# A nanobody against the helical face of integrase

The binder covers a helical surface of its target, integrase. One stretch of this surface offers small and hydrophobic side chains, with lysines and arginines toward its end, and a second adds a tyrosine and more positive charge.

Target sequence: MSNQVALARLGLEIAKMRKSCTPVPDRTFVMGMIEMAEFAEIIDTRTANRYRDALDAKFVERNTHLKGVSA

Starting binder, a nanobody (VHH) of 125 residues: QVQLQESGGGLVQPGGSLRLSCAASGFTVSSAFLSWVRQAPGEGREWVSYILGGGGSIYYADSVKGRFTIARDNVKNTLYLLMDSLKSDDTAVYYCARVSPYAPDFDDFGEGYVWGQGTQVTVSS

Modelled complex:
Amino acid sequence: MSNQVALARLGLEIAKMRKSCTPVPDRTFVMGMIEMAEFAEIIDTRTANRYRDALDAKFVERNTHLKGVSA
Amino acid sequence: QVQLQESGGGLVQPGGSLRLSCAASGFTVSSAFLSWVRQAPGEGREWVSYILGGGGSIYYADSVKGRFTIARDNVKNTLYLLMDSLKSDDTAVYYCARVSPYAPDFDDFGEGYVWGQGTQVTVSS
């Protein structure tokens, strides 16, 4: 089965955070996807940590942008 | 050698339509992870659409959803972006890219991306 498709979906969901209007629930959703991929052994812990780091960076960037842009 | 070549860009008025083509060589588009990405003057790159793997899961950025259509022709080994209802905000250089499924942020545009040369789309009255 296609572990590549699962990983691609994670990479896409993290990318989608850049324009999210609801970054808090979206981050929670993607974090759950990462945790399940790690649990199912689609990715190992090192790979999962790469995805967590990318998600957190994207979330901080988006959340900061929304606080800086009132309209 | 892996190569991508975009074509079909041009000048169009608001509300107009364009069809972009991306001819691939050195790999088969049928099972690839492919994207259209654009870059407006003075801005960073912005993903527009993805088509993921042989199953063809398709995603669009919210800014183009309902107006743009990504498609591939496995016989011609070509990726297309059909753009309708064009707006001035769509003015950008449009790139076709092969995407690594292992990149943790597709918006990072880093390791594993293979890029074409780009084609200019200008939407101006």

Every structure and binding outcome here comes from computation, not from experiment. Numbering runs sequentially along each chain and follows no antibody scheme. Each round makes substitutions in the template, meaning the best binder so far, and is compared with it.

## CDR3 and neighbouring CDR2

Round 1. Which way does predicted affinity move with P to Y at position 104?

Result: It stays about level, and the template is unchanged. In CDR3, the proline rests against the target's R50, Y51 and A54. Tyrosine keeps R50 and Y51, gains a hydrogen bond to R50 and loses A54, so gain and loss may cancel.

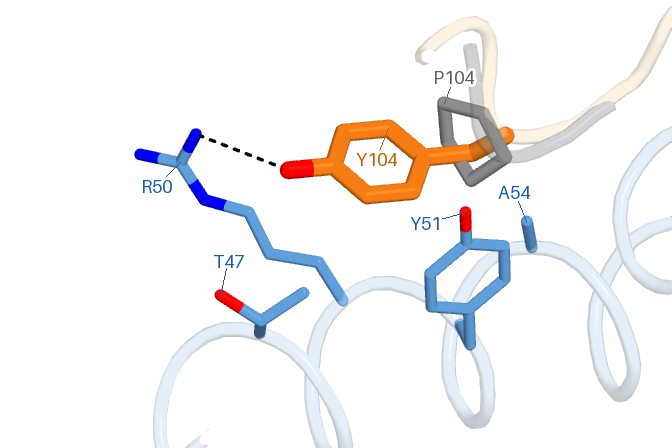
P to Y at position 104, with the old side chain in gray, the new one in orange and target residues T47, R50, Y51 and A54 in blue. These views use one predicted model apiece and draw its polar contacts as dashes; the text counts only contacts that most of the models share.

Round 2. Assume P to Q at position 101 and P to W at position 104 are introduced. Is binding predicted to drop?

Result: Yes, it is predicted to drop. In the template, P101 touches target Q4 and shares a backbone hydrogen bond with target A8. The variant cannot be placed reliably. Removing both prolines may loosen CDR3, but neither substitution can be blamed alone.

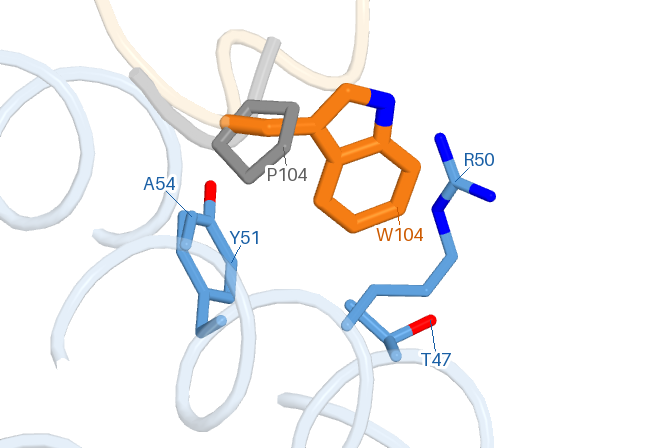
P to W at position 104, beside target T47, R50, Y51 and A54.

Round 3. After Y to V at position 102, is the binder expected to attach better?

Result: No, it is expected to attach less well. Y102 in CDR3 lies against target Q4 and L7, hydrogen-bonds to Q4 and has a backbone hydrogen bond with target Y51. The variant's placement is uncertain, but valine is short and has no hydroxyl, so it probably cannot supply the same side-chain contacts.

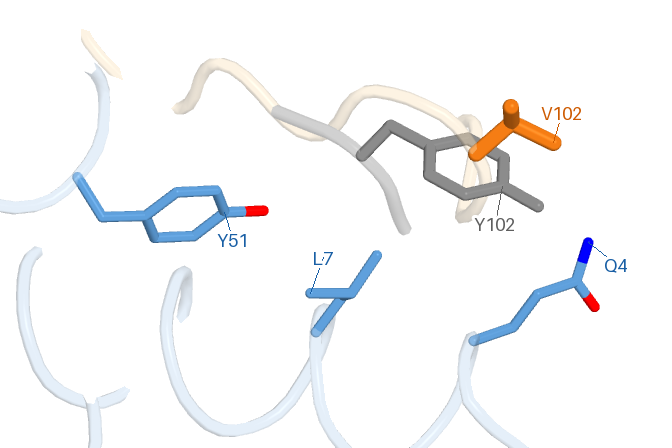
Y to V at position 102, laid onto the template's pose near target Q4, L7 and Y51.

Round 4. How would L to K at position 52, together with D to R at position 105, change engagement with the target?

Result: The pair weakens predicted engagement. L52 in CDR2 covers target A8, while D105 in CDR3 touches target I14 and forms a salt bridge with target K58. No dependable complex emerges. Either a charge on a nonpolar patch or an arginine facing a lysine could be responsible.

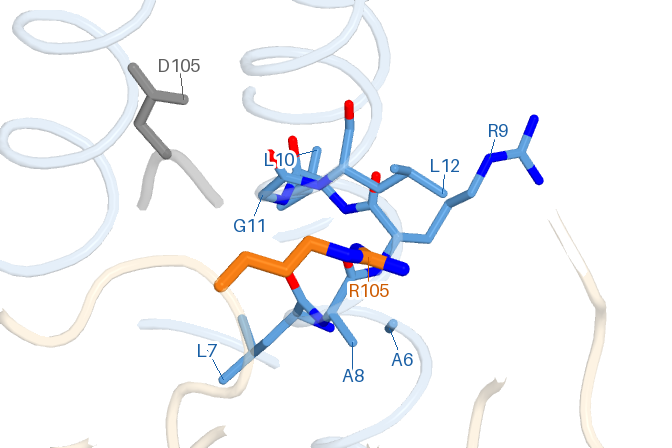
D to R at position 105, overlaid on the template's pose, with target residues A6 through L12.

Round 5. In which direction does modelled affinity go with Y to F at position 59?

Result: Downward. Y59 in CDR2 leans on target L12, and phenylalanine keeps the ring while dropping the hydroxyl. Even so, the variant finds no clear position on the target. The template shows no hydrogen bond from that hydroxyl to the target, so the contacts do not explain the loss.

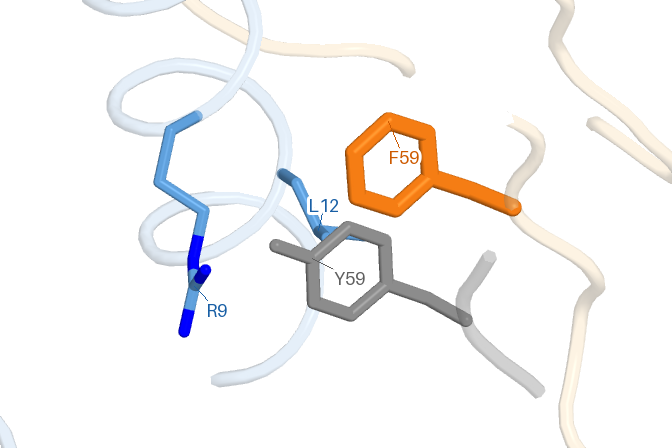
Y to F at position 59, near target R9 and L12.

Round 6. Suppose D to E at position 105 is made. Is binding predicted to fall?

Result: Yes, it is predicted to fall. Glutamate retains the charge that pairs with target K58 but is longer by a methylene group, and the binding arrangement becomes uncertain. Negative charge alone seems insufficient here, and the reach of the side chain probably matters too.

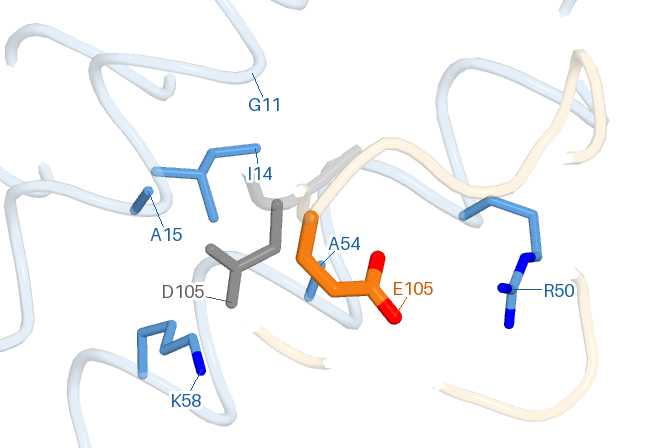
D to E at position 105, with target residues including I14, A54 and K58.

Round 7. Would the binder be expected to hold on better after D to Y at position 107?

Result: No, its predicted hold is weaker. D107 in CDR3 sits against target A15 and forms salt bridges with target R18 and K58. The variant has no trustworthy fit, plausibly because a bulky, neutral ring cannot balance those positive charges.

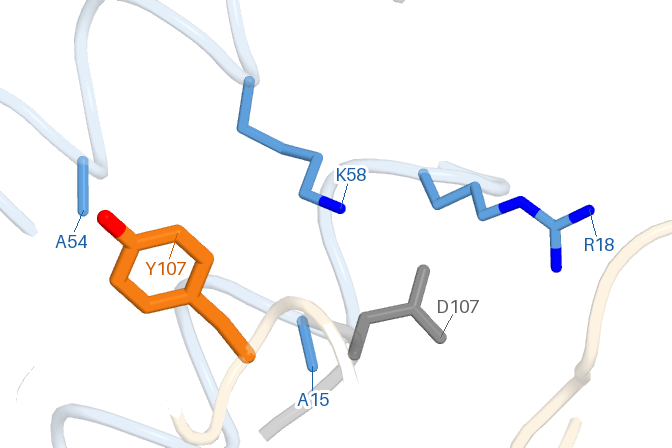
D to Y at position 107, placed on the template's pose beside target A15, R18, A54 and K58.

Round 8. What would L to F at position 52, combined with P to Y at position 104, do to engagement?

Result: They strengthen predicted engagement, and both pass into the new template. F52 keeps the contact with target A8 and also reaches target L12. Y104 lies against target R50 and Y51, this time without the hydrogen bond. Since Y104 alone makes little difference in round 1, the wider hydrophobic cover of F52 is the likelier cause, although the two may cooperate.

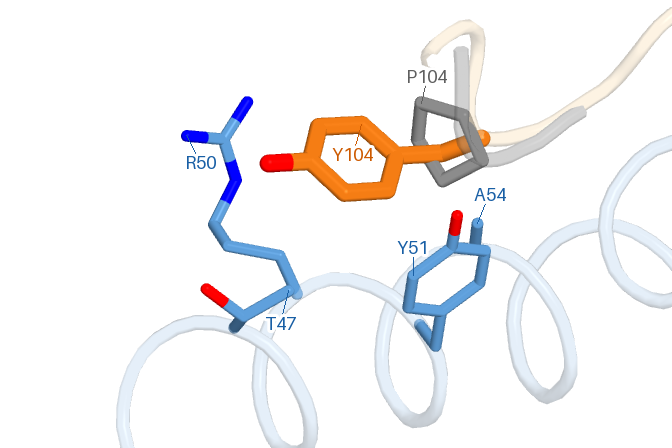
P to Y at position 104, shown with target T47, R50, Y51 and A54.

## Around target Q4, L7 and A8

Round 9. Where does computed affinity go with Y to A at position 102?

Result: Downward. In this template, Y102 still hydrogen-bonds to target Q4 and nestles against Q4 and L7. Alanine gives up those contacts and only grazes target Y51. Elsewhere, the binder's framework residue W47 loses touch with target K16, which suggests that the tyrosine helps seat the whole binder.

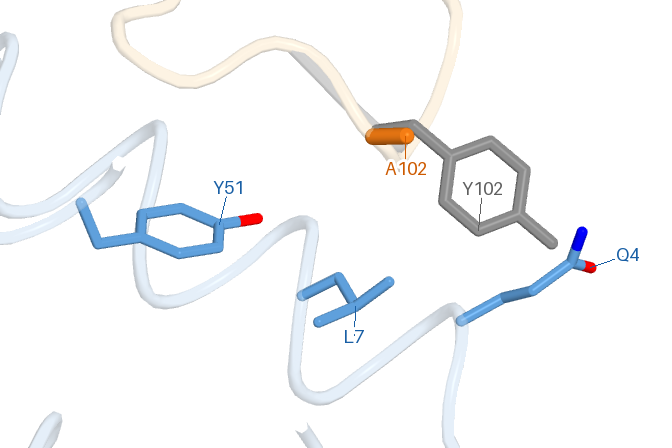
Y to A at position 102, near target Q4, L7 and Y51.

Round 10. Assume Y to K at position 102 is introduced. Is binding predicted to decline?

Result: Yes, it is predicted to decline steeply. The variant has no reliable pose from which to read contacts. Lysine is long but flexible and charged, and is probably a poor replacement for a flat ring against target Q4 and L7.

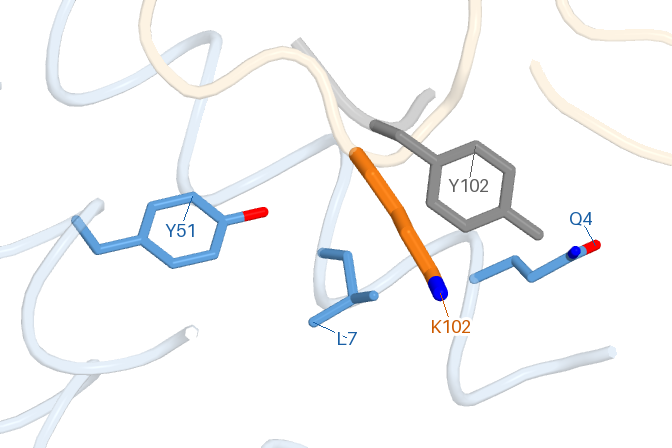
Y to K at position 102, with target Q4, L7 and Y51.

Round 11. After F to L at position 52 and Y to E at position 102, is the binder predicted to attach better?

Result: No, it is predicted to attach far less well, and its placement is unresolved. Leucine removes the ring that reaches target L12, while glutamate puts a charge where tyrosine meets target L7. Earlier rounds suggest that both could hurt, but their shares cannot be separated.

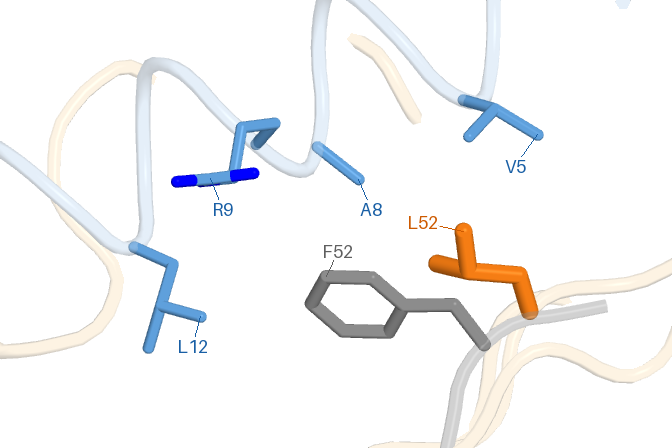
F to L at position 52, beside target V5, A8, R9 and L12.

## Around target L12, I14 and K58

Round 12. How would D to F at position 105 alter the binder's engagement?

Result: It greatly weakens modelled engagement. Phenylalanine might seem to suit the nonpolar target I14, but it cannot form the salt bridge with target K58 and needs much more room. No convincing complex is found, consistent with a site that prefers a small acid.

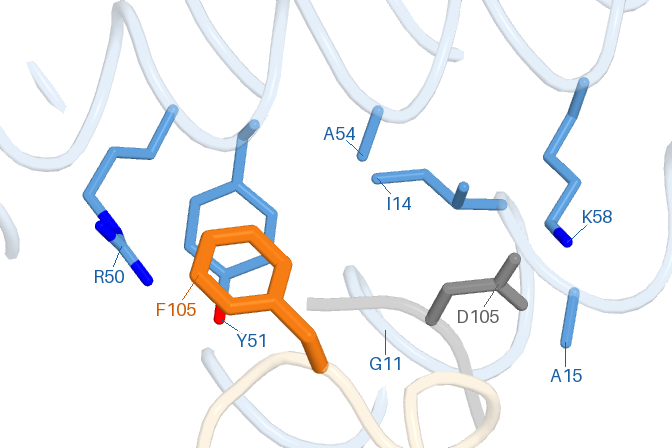
D to F at position 105, among target residues including I14, Y51, A54 and K58.

Round 13. Which way does predicted affinity shift with F to Y at position 52 and F to L at position 106?

Result: Sharply downward. F106 in CDR3 lies across target A8, G11 and L12, with a backbone hydrogen bond to G11. Glycine has no side chain, which lets a ring come close to the helix. The variant's geometry is uncertain: leucine may fill that space poorly, the new hydroxyl at 52 may disturb a nonpolar contact, or both.

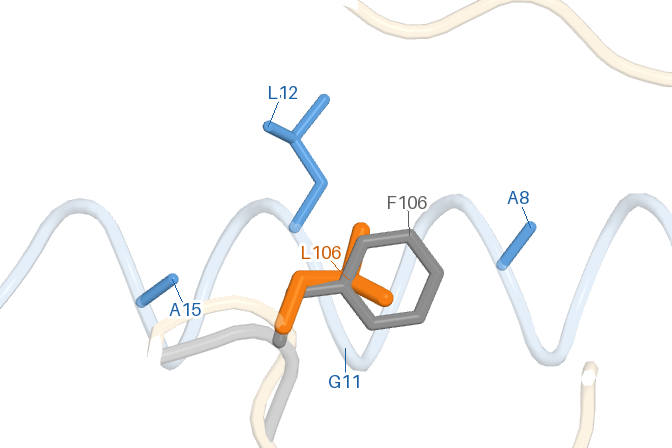
F to L at position 106, with target A8, G11, L12 and A15.

Round 14. Suppose Y to R at position 59 and D to N at position 105 are made together. Is binding expected to drop?

Result: Yes, it is expected to drop a long way. Y59 in this template contacts target R9 as well as L12, so arginine could bring like charges together. Asparagine is close to aspartate in size but offers target K58 no charge. Without a settled pose, either explanation remains possible.

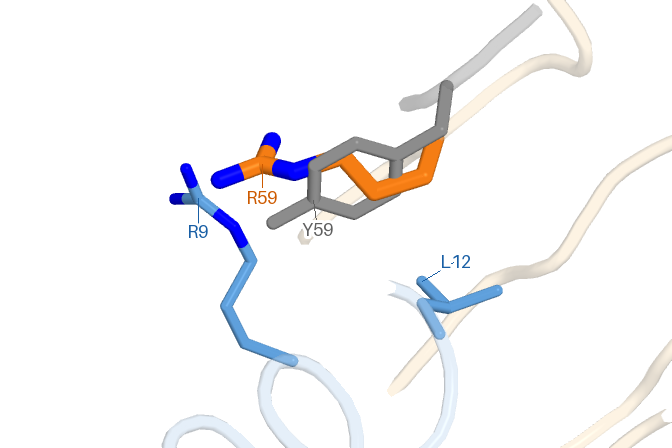
Y to R at position 59, next to target R9 and L12.

## Further along CDR3, and CDR1

Round 15. After G to D at position 110, is the binder expected to attach better than before?

Result: Yes, it is expected to attach far better, and D110 joins the template. Neither glycine nor aspartate makes a lasting target contact at this CDR3 position, so direct contacts do not explain the gain. Aspartate might restrict the loop's flexibility or complement the positive target surface from a distance, but both ideas are conjecture.

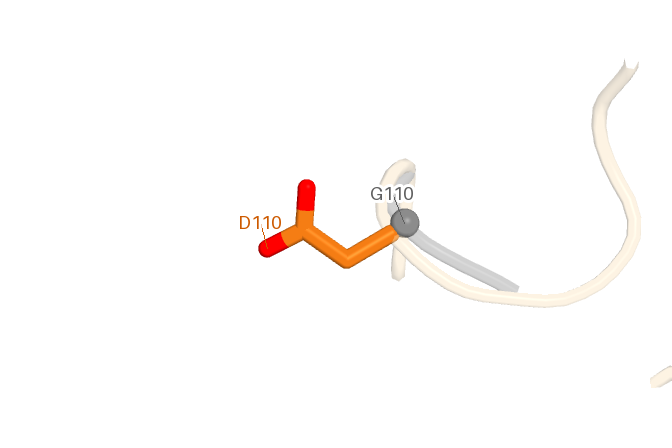
G to D at position 110, with no target residue close enough to be drawn.

Round 16. How would F to N at position 33, along with D to R at position 107, affect engagement?

Result: They weaken predicted engagement severely. F33 in CDR1 covers target Q4, V5 and A8, and D107 pairs with target R18 and K58. The variant cannot be positioned with confidence. Lost hydrophobic cover and repulsion between positive charges are both plausible, and this round does not distinguish them.

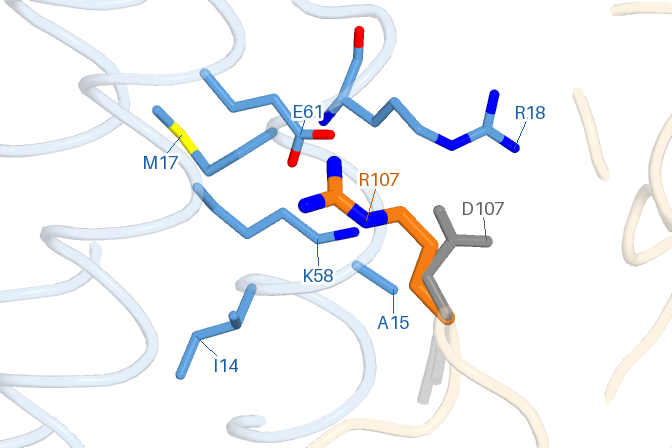
D to R at position 107, superimposed on the template's pose, with target residues including A15, R18, K58 and E61.

## The whole interface

The best design carries L to F at position 52, P to Y at position 104 and G to D at position 110. Its predicted binding is far better than that of the starting binder, and its interface is modelled with confidence.

Final sequence: QVQLQESGGGLVQPGGSLRLSCAASGFTVSSAFLSWVRQAPGEGREWVSYIFGGGGSIYYADSVKGRFTIARDNVKNTLYLLMDSLKSDDTAVYYCARVSPYAYDFDDFDEGYVWGQGTQVTVSS

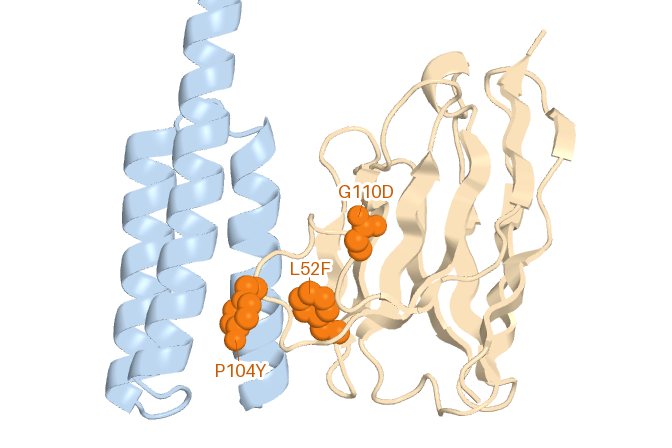
The whole final complex, with the target in pale blue, the binder in pale orange and the side chains that differ from the start as orange spheres.

What does this target want from a binder? The predictions favor aromatic cover along the target helix from Q4 to L12, supplied by the binder's F33, W47, Y50, F52, Y59, Y102 and F106. Tyrosine does better than every replacement tried at 102, and better than phenylalanine at 59. The case for phenylalanine at 33, 52 and 106 rests on contacts and paired substitutions, while W47 and Y50 are untested.

They also favor acids facing the target's positive charges: aspartate at 105 for K58, and aspartate at 107 for R18 and K58. In the final model, the binder's framework residue E46 pairs with target K19 as well. Aspartate is preferred to glycine at 110 despite having no steady contact, and position 104 accepts either proline or tyrosine.

The predictions argue against trading the ring at 102 for a small or charged side chain, lengthening the acid at 105, or putting an aromatic ring at 105 or 107. Every variant that adds lysine or arginine also fares worse, though most of these carry a second substitution.